Client: The target is the Fur-regulated basic protein FbpA from Geobacillus.

Target sequence: MMEGTKMGSLYRYFQKSEVEREMKRHNAIQQLRQMGINEFKGQRIDEFDYEELKWILAVERAKRDE

Starting antibody Fv: VH: QVQLVQSGAEVKKPGASVKVSCKASGYTFIIYDIHWVRQAPGQGLEWMGYISPYSGETNYHQNFKDRVTMTRDTSISTAYMELSRLRSDDTAVYYCARPIEKYTPRGGFDPWGQGTTVTVSS VL: DIVMSQSPSSLSASVGDRVTITCKSSQSLYDIFKQKDALAWYQQKPGKSPKLLIYWASSLHSGVPDRFSGSGSGTDFTLTISSLQPEDFATYYCQQYNLGWTFGQGTKLEIK

Backbone model:
């Protein structure tokens, strides 16, 4: 069993980064839920991708900092 | 190589439950959601809900909310849909489907599973 | 739910014909983040799973022949097949994913 081959190591690295992206999306969803936000513009927050959720978080946090 | 393979056909009596499996291969299972869609004979497509394989969280259409349970087992890259208290009008082909895009339940669906025929008769 | 209405319910056409199928939604499908309409088109042959053709109203899915195109915006959408081929006889569905997921009732395209 060849662990850490050049191609195998690159494959594991890319899978890890994909999982980290999905983790960040679900963390963003939970942060919005903790703020009491379950929808944005009529859509449930679990329907958005991570980039959209980051934007929604920034908007909602700015409202609270006024 | 990206595919969803479903369990085989089922024949059930009214009042029973059915659990359909959907095994994913060729991609990272936990970064794409899994949707379930059914099609009664000679009818159109009806969306039932989805599950996030990452978190196990679900979103069910209101018509199925009381009778459907979607689960997954990430160790074998498999999603499940269980429909309880079956009626004759639950006779349909049941599909699992994956959004084309990572990290979102939205977008068009590709691939689809091959479908699982569930027949509910007395 | 957003209701999706397709027309016609069925049509007959010959190989080589230009075919259009329309889909109308009960509310706008425009997504402000994507700046696109959240609509897909599928082809389904008897006994087979649906096959994705078009997503985000006008984006052609990988491997789909360029005789297929999607157009429209807001609430009115069209799938066009520019020159019908024998393998295109099937049922076609639109689907919205702007608020939940809803399919149109389908359009059956038959050989004349």
């Amino acid at each position: 069993m060849m662990e850490g081959t050049k191609m195998g190591s690159l494959y594991r690295y890319f899978q890890k980064s994909e999982v980290e992206r999905e983790m960040k999306r679900h963390n963003a969803i939970q942060q919005l839920r903790q703020m009491g936000i379950n929808e944005f513009k009529g859509q449930r927050i679990d329907e958005f991708d991570y980039e959209e959720l980051k934007w929604i978080l920034a908007v909602e946090r700015a409202k609270r900092d006024e | 190589q990206v595919q969803l393979v479903q369990s085989g056909a089922e024949v059930k009596k009214p009042g029973a439950s059915v659990k359909v499996s959907c095994k994913a291969s060729g991609y990272t299972f936990i970064i794409y959601d899994i949707h379930w869609v059914r099609q009664a004979p000679g009818q159109g497509l009806e969306w039932m809900g989805y599950i996030s394989p990452y978190s196990g969280e679900t979103n069910y259409h209101q018509n199925f909310k009381d009778r459907v349970t979607m689960t997954r087992d990430t160790s074998i890259s498999t999603a499940y849909m269980e429909l309880s208290r079956l009626r004759s009008d639950d006779t349909a082909v049941y599909y699992c489907a994956r959004p084309i895009e990572k990290y979102t339940p939205r977008g068009g669906f590709d691939p689809w599973g091959q479908g699982t025929t569930v027949t509910v008769s007395s | 739910d957003i209701v999706m209405s397709q027309s016609p319910s069925s049509l007959s056409a010959s190989v080589g014909d230009r075919v259009t199928i329309t889909c109308k939604s009960s509310q706008s499908l425009y997504d402000i983040f994507k700046q696109k309409d959240a609509l897909a088109w599928y082809q389904q042959k008897p006994g087979k799973s649906p096959k994705l053709l078009i997503y985000w109203a006008s984006s052609l899915h990988s491997g789909v022949p360029d005789r297929f195109s999607g157009s429209g915006s807001g609430t009115d959408f069209t799938l066009t097949i520019s020159s019908l081929q024998p393998e295109d006889f099937a049922t076609y569905y639109c689907q919205q994913y702007n608020l939940g997921w809803t399919f149109g009732q389908g359009t059956k395209l038959e050989i004349k």

Consultant: The structures and their effects on binding are all computed estimates, and none has been tested experimentally.

Client: Take HC I31→K, numbering sequentially along the heavy chain (HC), light chain (LC) and target. If that is the only difference from the starting design, does binding stay the same?

Consultant: No, it is predicted to fall sharply. HC I31, in CDR-H1, rests against target E18, and the lysine variant has no reliable pose. A positive charge might seem suited to glutamate, but this spot apparently prefers nonpolar packing.

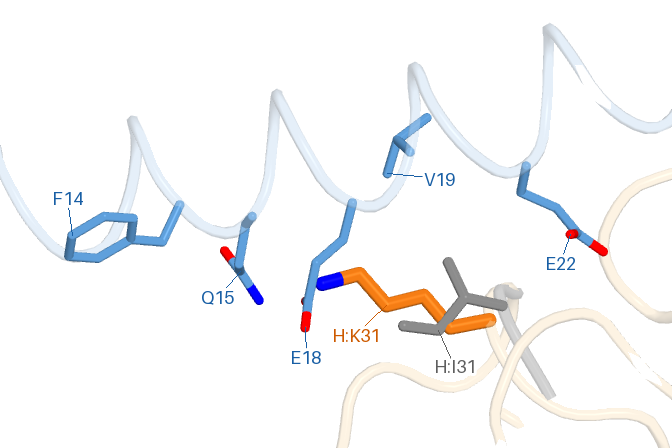
HC I31→K overlaid on the earlier pose near target E18, V19 and E22, with the old side chain gray, the new one orange and target residues blue. Each close-up shows one of several predicted models, with close polar atoms joined by dashes; the text counts only contacts that most of the models share.

Client: Any binding benefit from HC K102→R?

Consultant: No predicted benefit, no harm. Arginine preserves this CDR-H3 position's salt bridge to target E18, so either positive side chain seems to serve. Elsewhere, the LC N98 backbone loses its hydrogen bond to target Q43. The lysine stays.

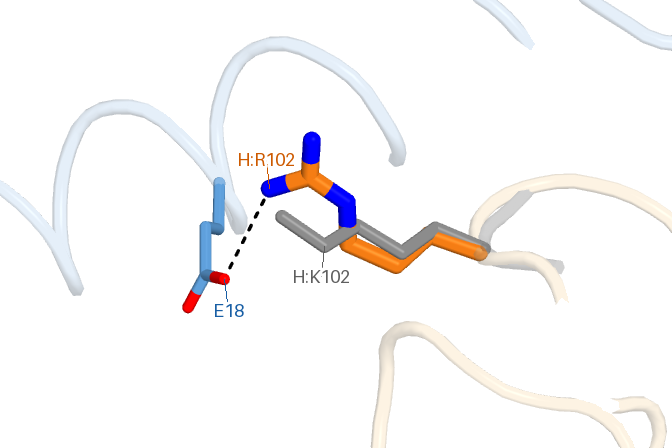
HC K102→R beside target E18.

Client: Would HC S52→Y with LC F33→Y likely compromise the binder's hold?

Consultant: Yes, severely, by the prediction. HC S52 in CDR-H2 hydrogen-bonds to target H26, while LC F33 in CDR-L1 nestles among target F40, F48, E52, W55 and I56. The variant cannot be placed with confidence. Crowding at the first site or a hydroxyl at the second could be responsible.

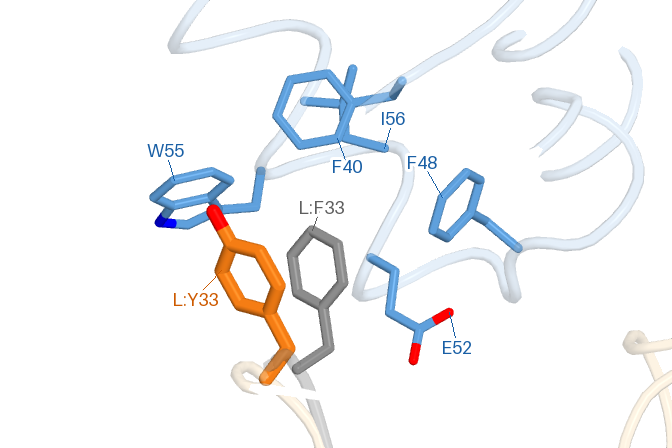
LC F33→Y overlaid on the earlier pose among target F40, F48, W55 and I56.

Client: True or false: with HC E57→D and LC F33→Q, the binder no longer binds as well as the best design so far.

Consultant: True, it is expected to bind less well. HC E57 in CDR-H2 forms a hydrogen bond to target Q30 and a salt bridge to target R33. Aspartate shortens that side chain, while glutamine brings a polar group to a largely hydrophobic patch. The new contacts are uncertain, and this step cannot separate the two effects.

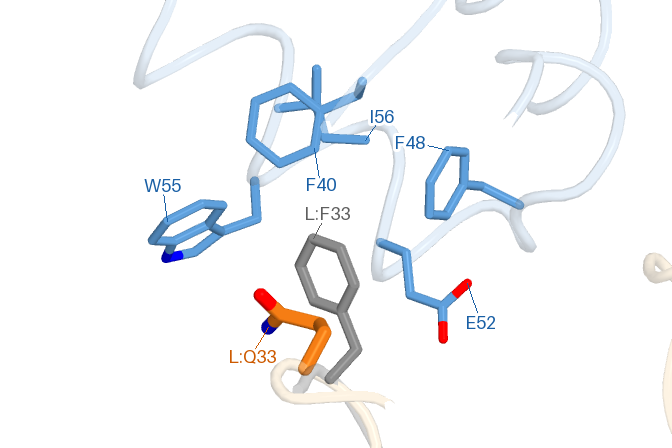
LC F33→Q overlaid on the earlier pose among target F40, F48, W55 and I56.

Client: What verdict would you give HC N59→S with HC K102→Y?

Consultant: Very unfavourable; predicted binding drops steeply. HC N59 in CDR-H2 lies against target R44, and HC K102 pairs with target E18. No dependable pose emerges. Tyrosine cannot make that salt bridge, though the smaller serine may also cost something.

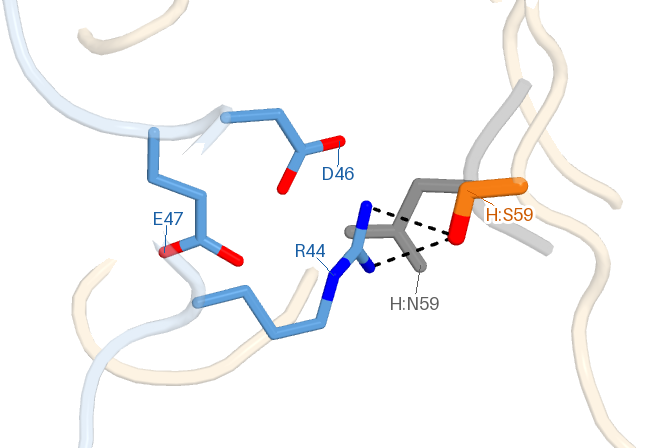
HC N59→S near target R44, D46 and E47.

Client: Label HC P105→D with LC G100→A as gain, loss or neutral.

Consultant: A large predicted loss. HC P105 in CDR-H3 sits against target E47, which LC G100 in CDR-L3 only grazes. The variant's placement is unclear. Aspartate could repel that glutamate, and replacing proline or glycine could reshape either loop.

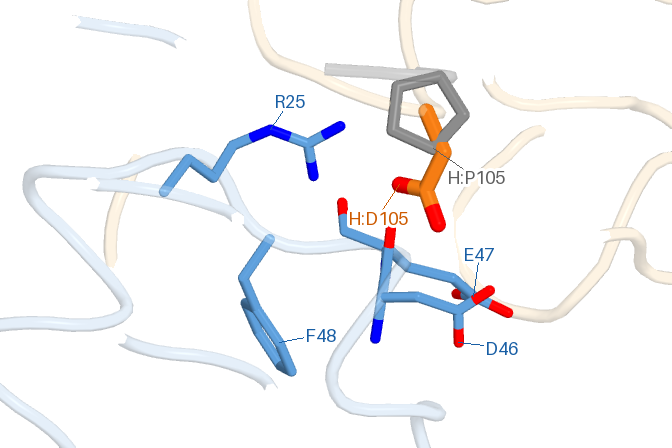
HC P105→D overlaid on the earlier pose near target R25, D46 and E47.

Client: If LC F33→L is the only difference from the best design so far, does binding stay the same?

Consultant: Yes, about the same in the model. Leucine loses target F40 but still meets F48, E52, W55 and I56, suggesting that a sizeable aliphatic group can stand in for the ring. Some polar contacts disappear elsewhere, including the salt bridge from LC K34 to target E52. Phenylalanine is retained.

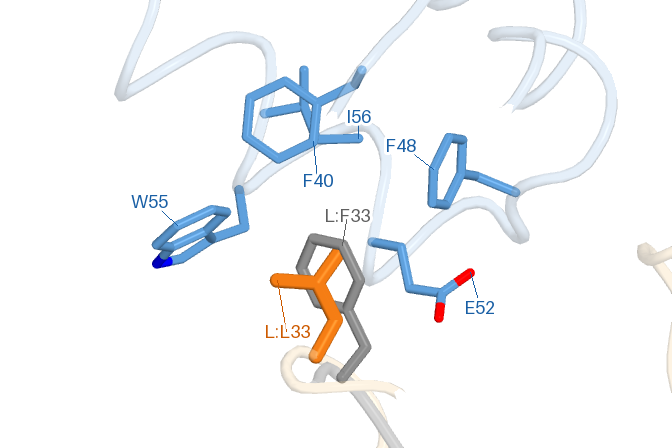
LC F33→L among target F40, F48, E52, W55 and I56.

Client: Does HC R106→V bring any benefit?

Consultant: None. It is a serious predicted liability. This CDR-H3 arginine leans on target E47, and with valine no convincing complex appears. A long, positive side chain probably suits that acidic neighbourhood better than a short, branched one.

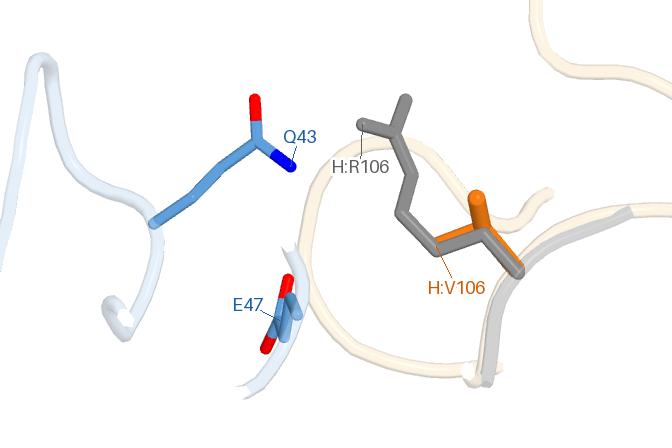
HC R106→V overlaid on the earlier pose near target Q43 and E47.

Client: Is HC Y54→N likely to compromise the hold?

Consultant: Yes, the computed hold weakens. The tyrosine, in CDR-H2, lies across target E22, M23 and H26 on a helix. Asparagine's contacts are unresolved, but it plausibly offers too little surface to replace the ring.

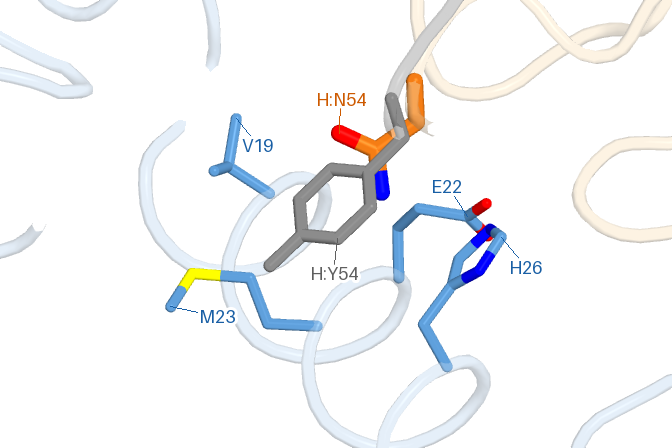
HC Y54→N near target E22, M23 and H26.

Client: True or false: HC I31→L binds less well than the best design so far.

Consultant: False; it is predicted to bind about as well. Leucine keeps the contact with target E18 and also reaches V19 and E22, while HC T28 loses its hydrogen bond to target E18. That fits a preference for nonpolar side chains here, but the substitution is not kept.

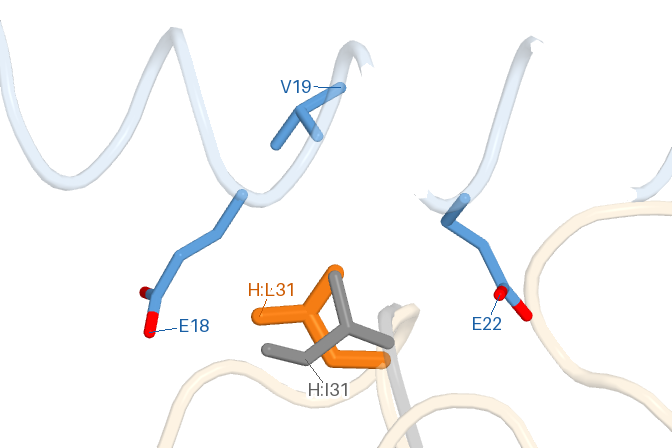
HC I31→L beside target E18, V19 and E22.

Client: Your verdict on HC Y103→S with LC F33→V?

Consultant: Unfavourable; modelled binding goes down. HC Y103 in CDR-H3 touches target E18, R21 and E22, and its backbone hydrogen-bonds to target R25. Valine may be too small for the patch that LC F33 fills, but with two substitutions and no trustworthy pose, neither can be singled out.

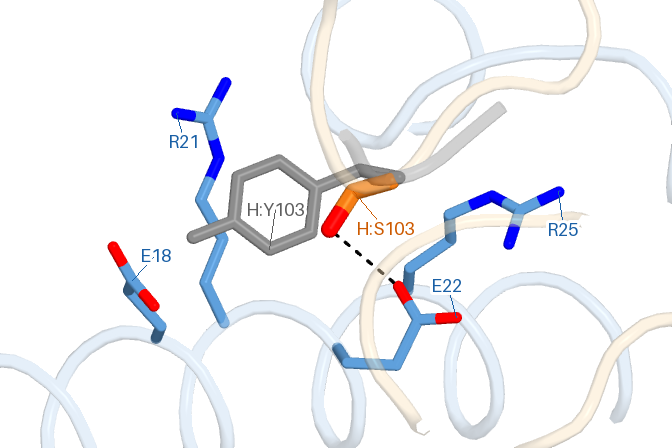
HC Y103→S near target E18, R21, E22 and R25.

Client: Gain, loss or neutral for HC Y54→D?

Consultant: Loss, and a large one in the prediction. The ring that covers target E22, M23 and H26 is gone, and the variant's position is uncertain. It fares worse than asparagine, perhaps because it also brings negative charge near target E22.

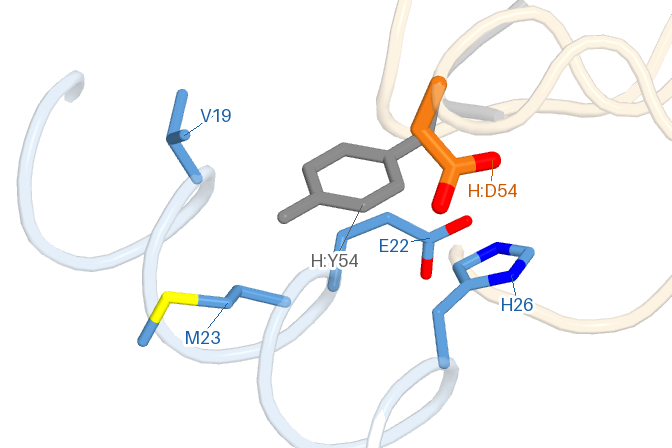
HC Y54→D overlaid on the earlier pose near target E22, M23 and H26.

Client: With HC E57→D as the only difference, does binding remain the same?

Consultant: No, it is predicted to increase. Aspartate keeps the salt bridge to target R33 and gives up the hydrogen bond to target Q30, so the contacts alone don't explain the gain. The result does point to LC F33→Q as the likely problem in the earlier pairing. HC D57 is carried forward in the best design so far.

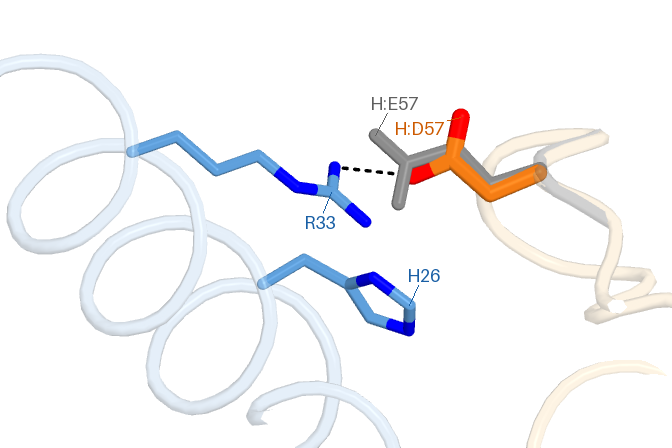
HC E57→D near target H26 and R33, with the old binder laid onto the new pose.

Client: On that background, any benefit from HC Y54→F?

Consultant: Neither benefit nor harm is expected. In the current model the tyrosine also reaches target M7 and L10; phenylalanine loses M7 but keeps L10, E22, M23 and H26. Alongside the asparagine and aspartate results, this suggests that the ring matters and the hydroxyl is dispensable. This step leaves the design unchanged.

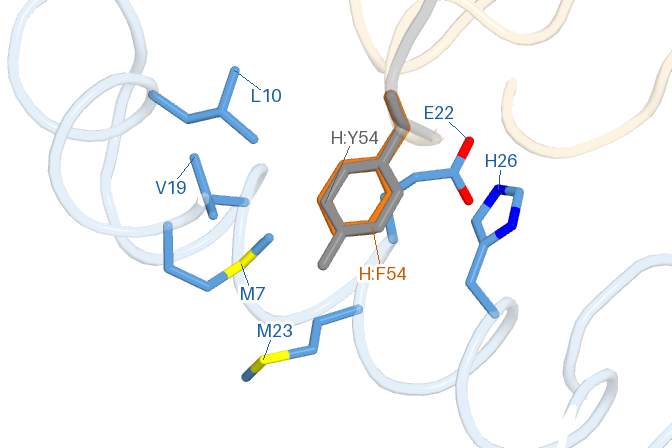
HC Y54→F near target M7, L10, E22, M23 and H26.

Client: Would HC Y103→G likely compromise the hold?

Consultant: Unlikely; the hold is predicted to tighten. Glycine gives up packing against target R21 and E22 but retains the backbone hydrogen bond to target R25. HC I31 now touches target V19, HC K102 settles against target E18, and HC T28 switches its hydrogen bond from target E18 to Q15. Removing the ring may let the loops seat better on the helix. HC G103 joins HC D57 in the best design so far.

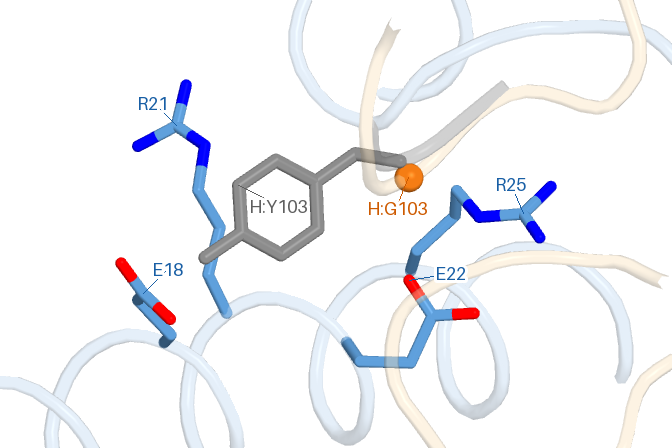
HC Y103→G near target E18, R21, E22 and R25.

Client: True or false: with HC D33→Y and HC Y54→F added, it no longer binds as well.

Consultant: False; the model has it binding better. HC D33 in CDR-H1 forms a salt bridge with target R25 but sits near the similarly charged target E22. Tyrosine removes that conflict, both packs against and hydrogen-bonds to target R25, and hydrogen-bonds to the backbone of target D46. HC F54 keeps the ring's contacts with target E22, M23 and H26.

Nearby, HC Y50 and HC N59 gain hydrogen bonds to target E47 and R44 respectively, while HC S52 loses its bond to target H26. Since HC Y54→F alone is neutral on an earlier background, HC Y33 probably drives the gain. Both are carried forward.

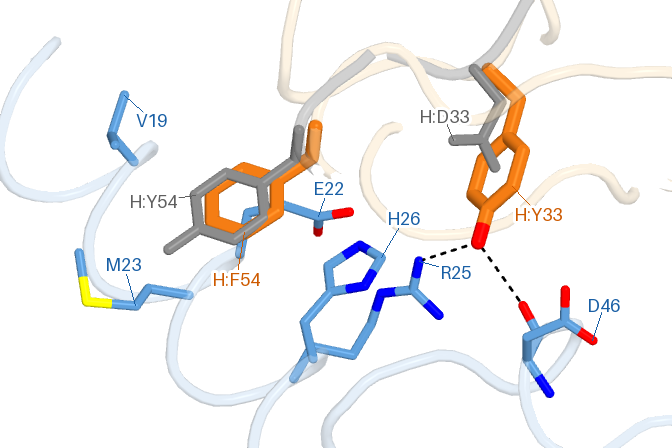
HC D33→Y and HC Y54→F near target E22, M23, R25, H26 and D46.

Client: What is the verdict on HC G103→Y with LC F33→Y?

Consultant: Strongly unfavourable; predicted binding falls a long way. HC Y103 keeps the backbone bond to target R25 and adds contacts with target E18, R21 and E22, yet it reverses an earlier improvement. LC Y33 loses touch with target F40 and I56, and LC K34 loses its salt bridge to target E52. The hydroxyl may suit that patch poorly, but both substitutions could contribute, and neither is kept.

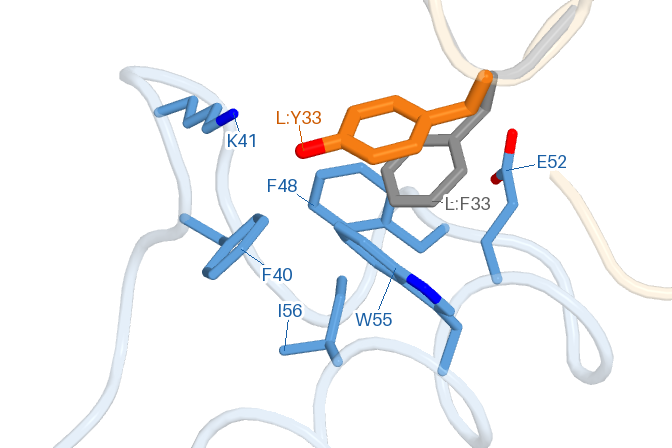
LC F33→Y among target F40, F48, E52, W55 and I56.

Client: Which design comes out best overall?

Consultant: The one with HC D33→Y, Y54→F, E57→D and Y103→G, and an unchanged LC. It is predicted to bind far better than the start, with a confidently modelled interface.

Its sequence: VH: QVQLVQSGAEVKKPGASVKVSCKASGYTFIIYYIHWVRQAPGQGLEWMGYISPFSGDTNYHQNFKDRVTMTRDTSISTAYMELSRLRSDDTAVYYCARPIEKGTPRGGFDPWGQGTTVTVSS VL: DIVMSQSPSSLSASVGDRVTITCKSSQSLYDIFKQKDALAWYQQKPGKSPKLLIYWASSLHSGVPDRFSGSGSGTDFTLTISSLQPEDFATYYCQQYNLGWTFGQGTKLEIK

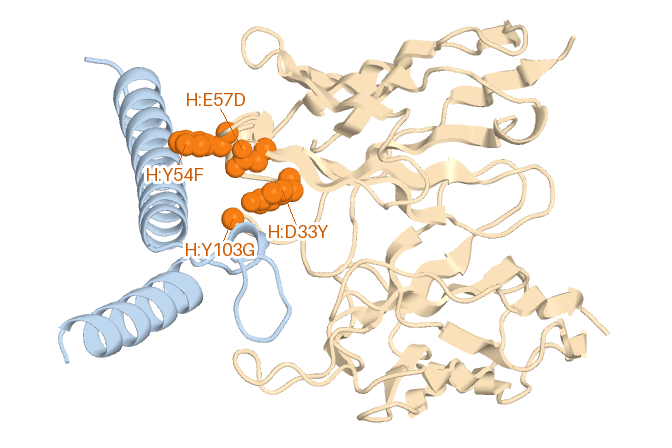
The whole final complex, with the target pale blue, the binder pale orange and side chains that differ from the start as orange spheres.

Client: So what does this target want from a binder?

Consultant: Along the target helix from E18 to H26, the predictions favour isoleucine or leucine at HC 31, an aromatic ring at HC 54, and a positive side chain at HC 102 to pair with target E18. Around target R25 they favour tyrosine over aspartate at HC 33, and glycine over tyrosine at HC 103, where the backbone makes the bond. Aspartate is preferred to glutamate at HC 57, facing target R33. The target patch around F48, W55 and I56 suits phenylalanine or leucine at LC 33, with LC K34 beside target D49 and E52.

They argue against lysine at HC 31, small polar or acidic residues at HC 54, and valine in place of HC R106. Polar groups at LC 33 and an acid at HC 105, next to target E47, also look risky, though that evidence comes only from paired substitutions.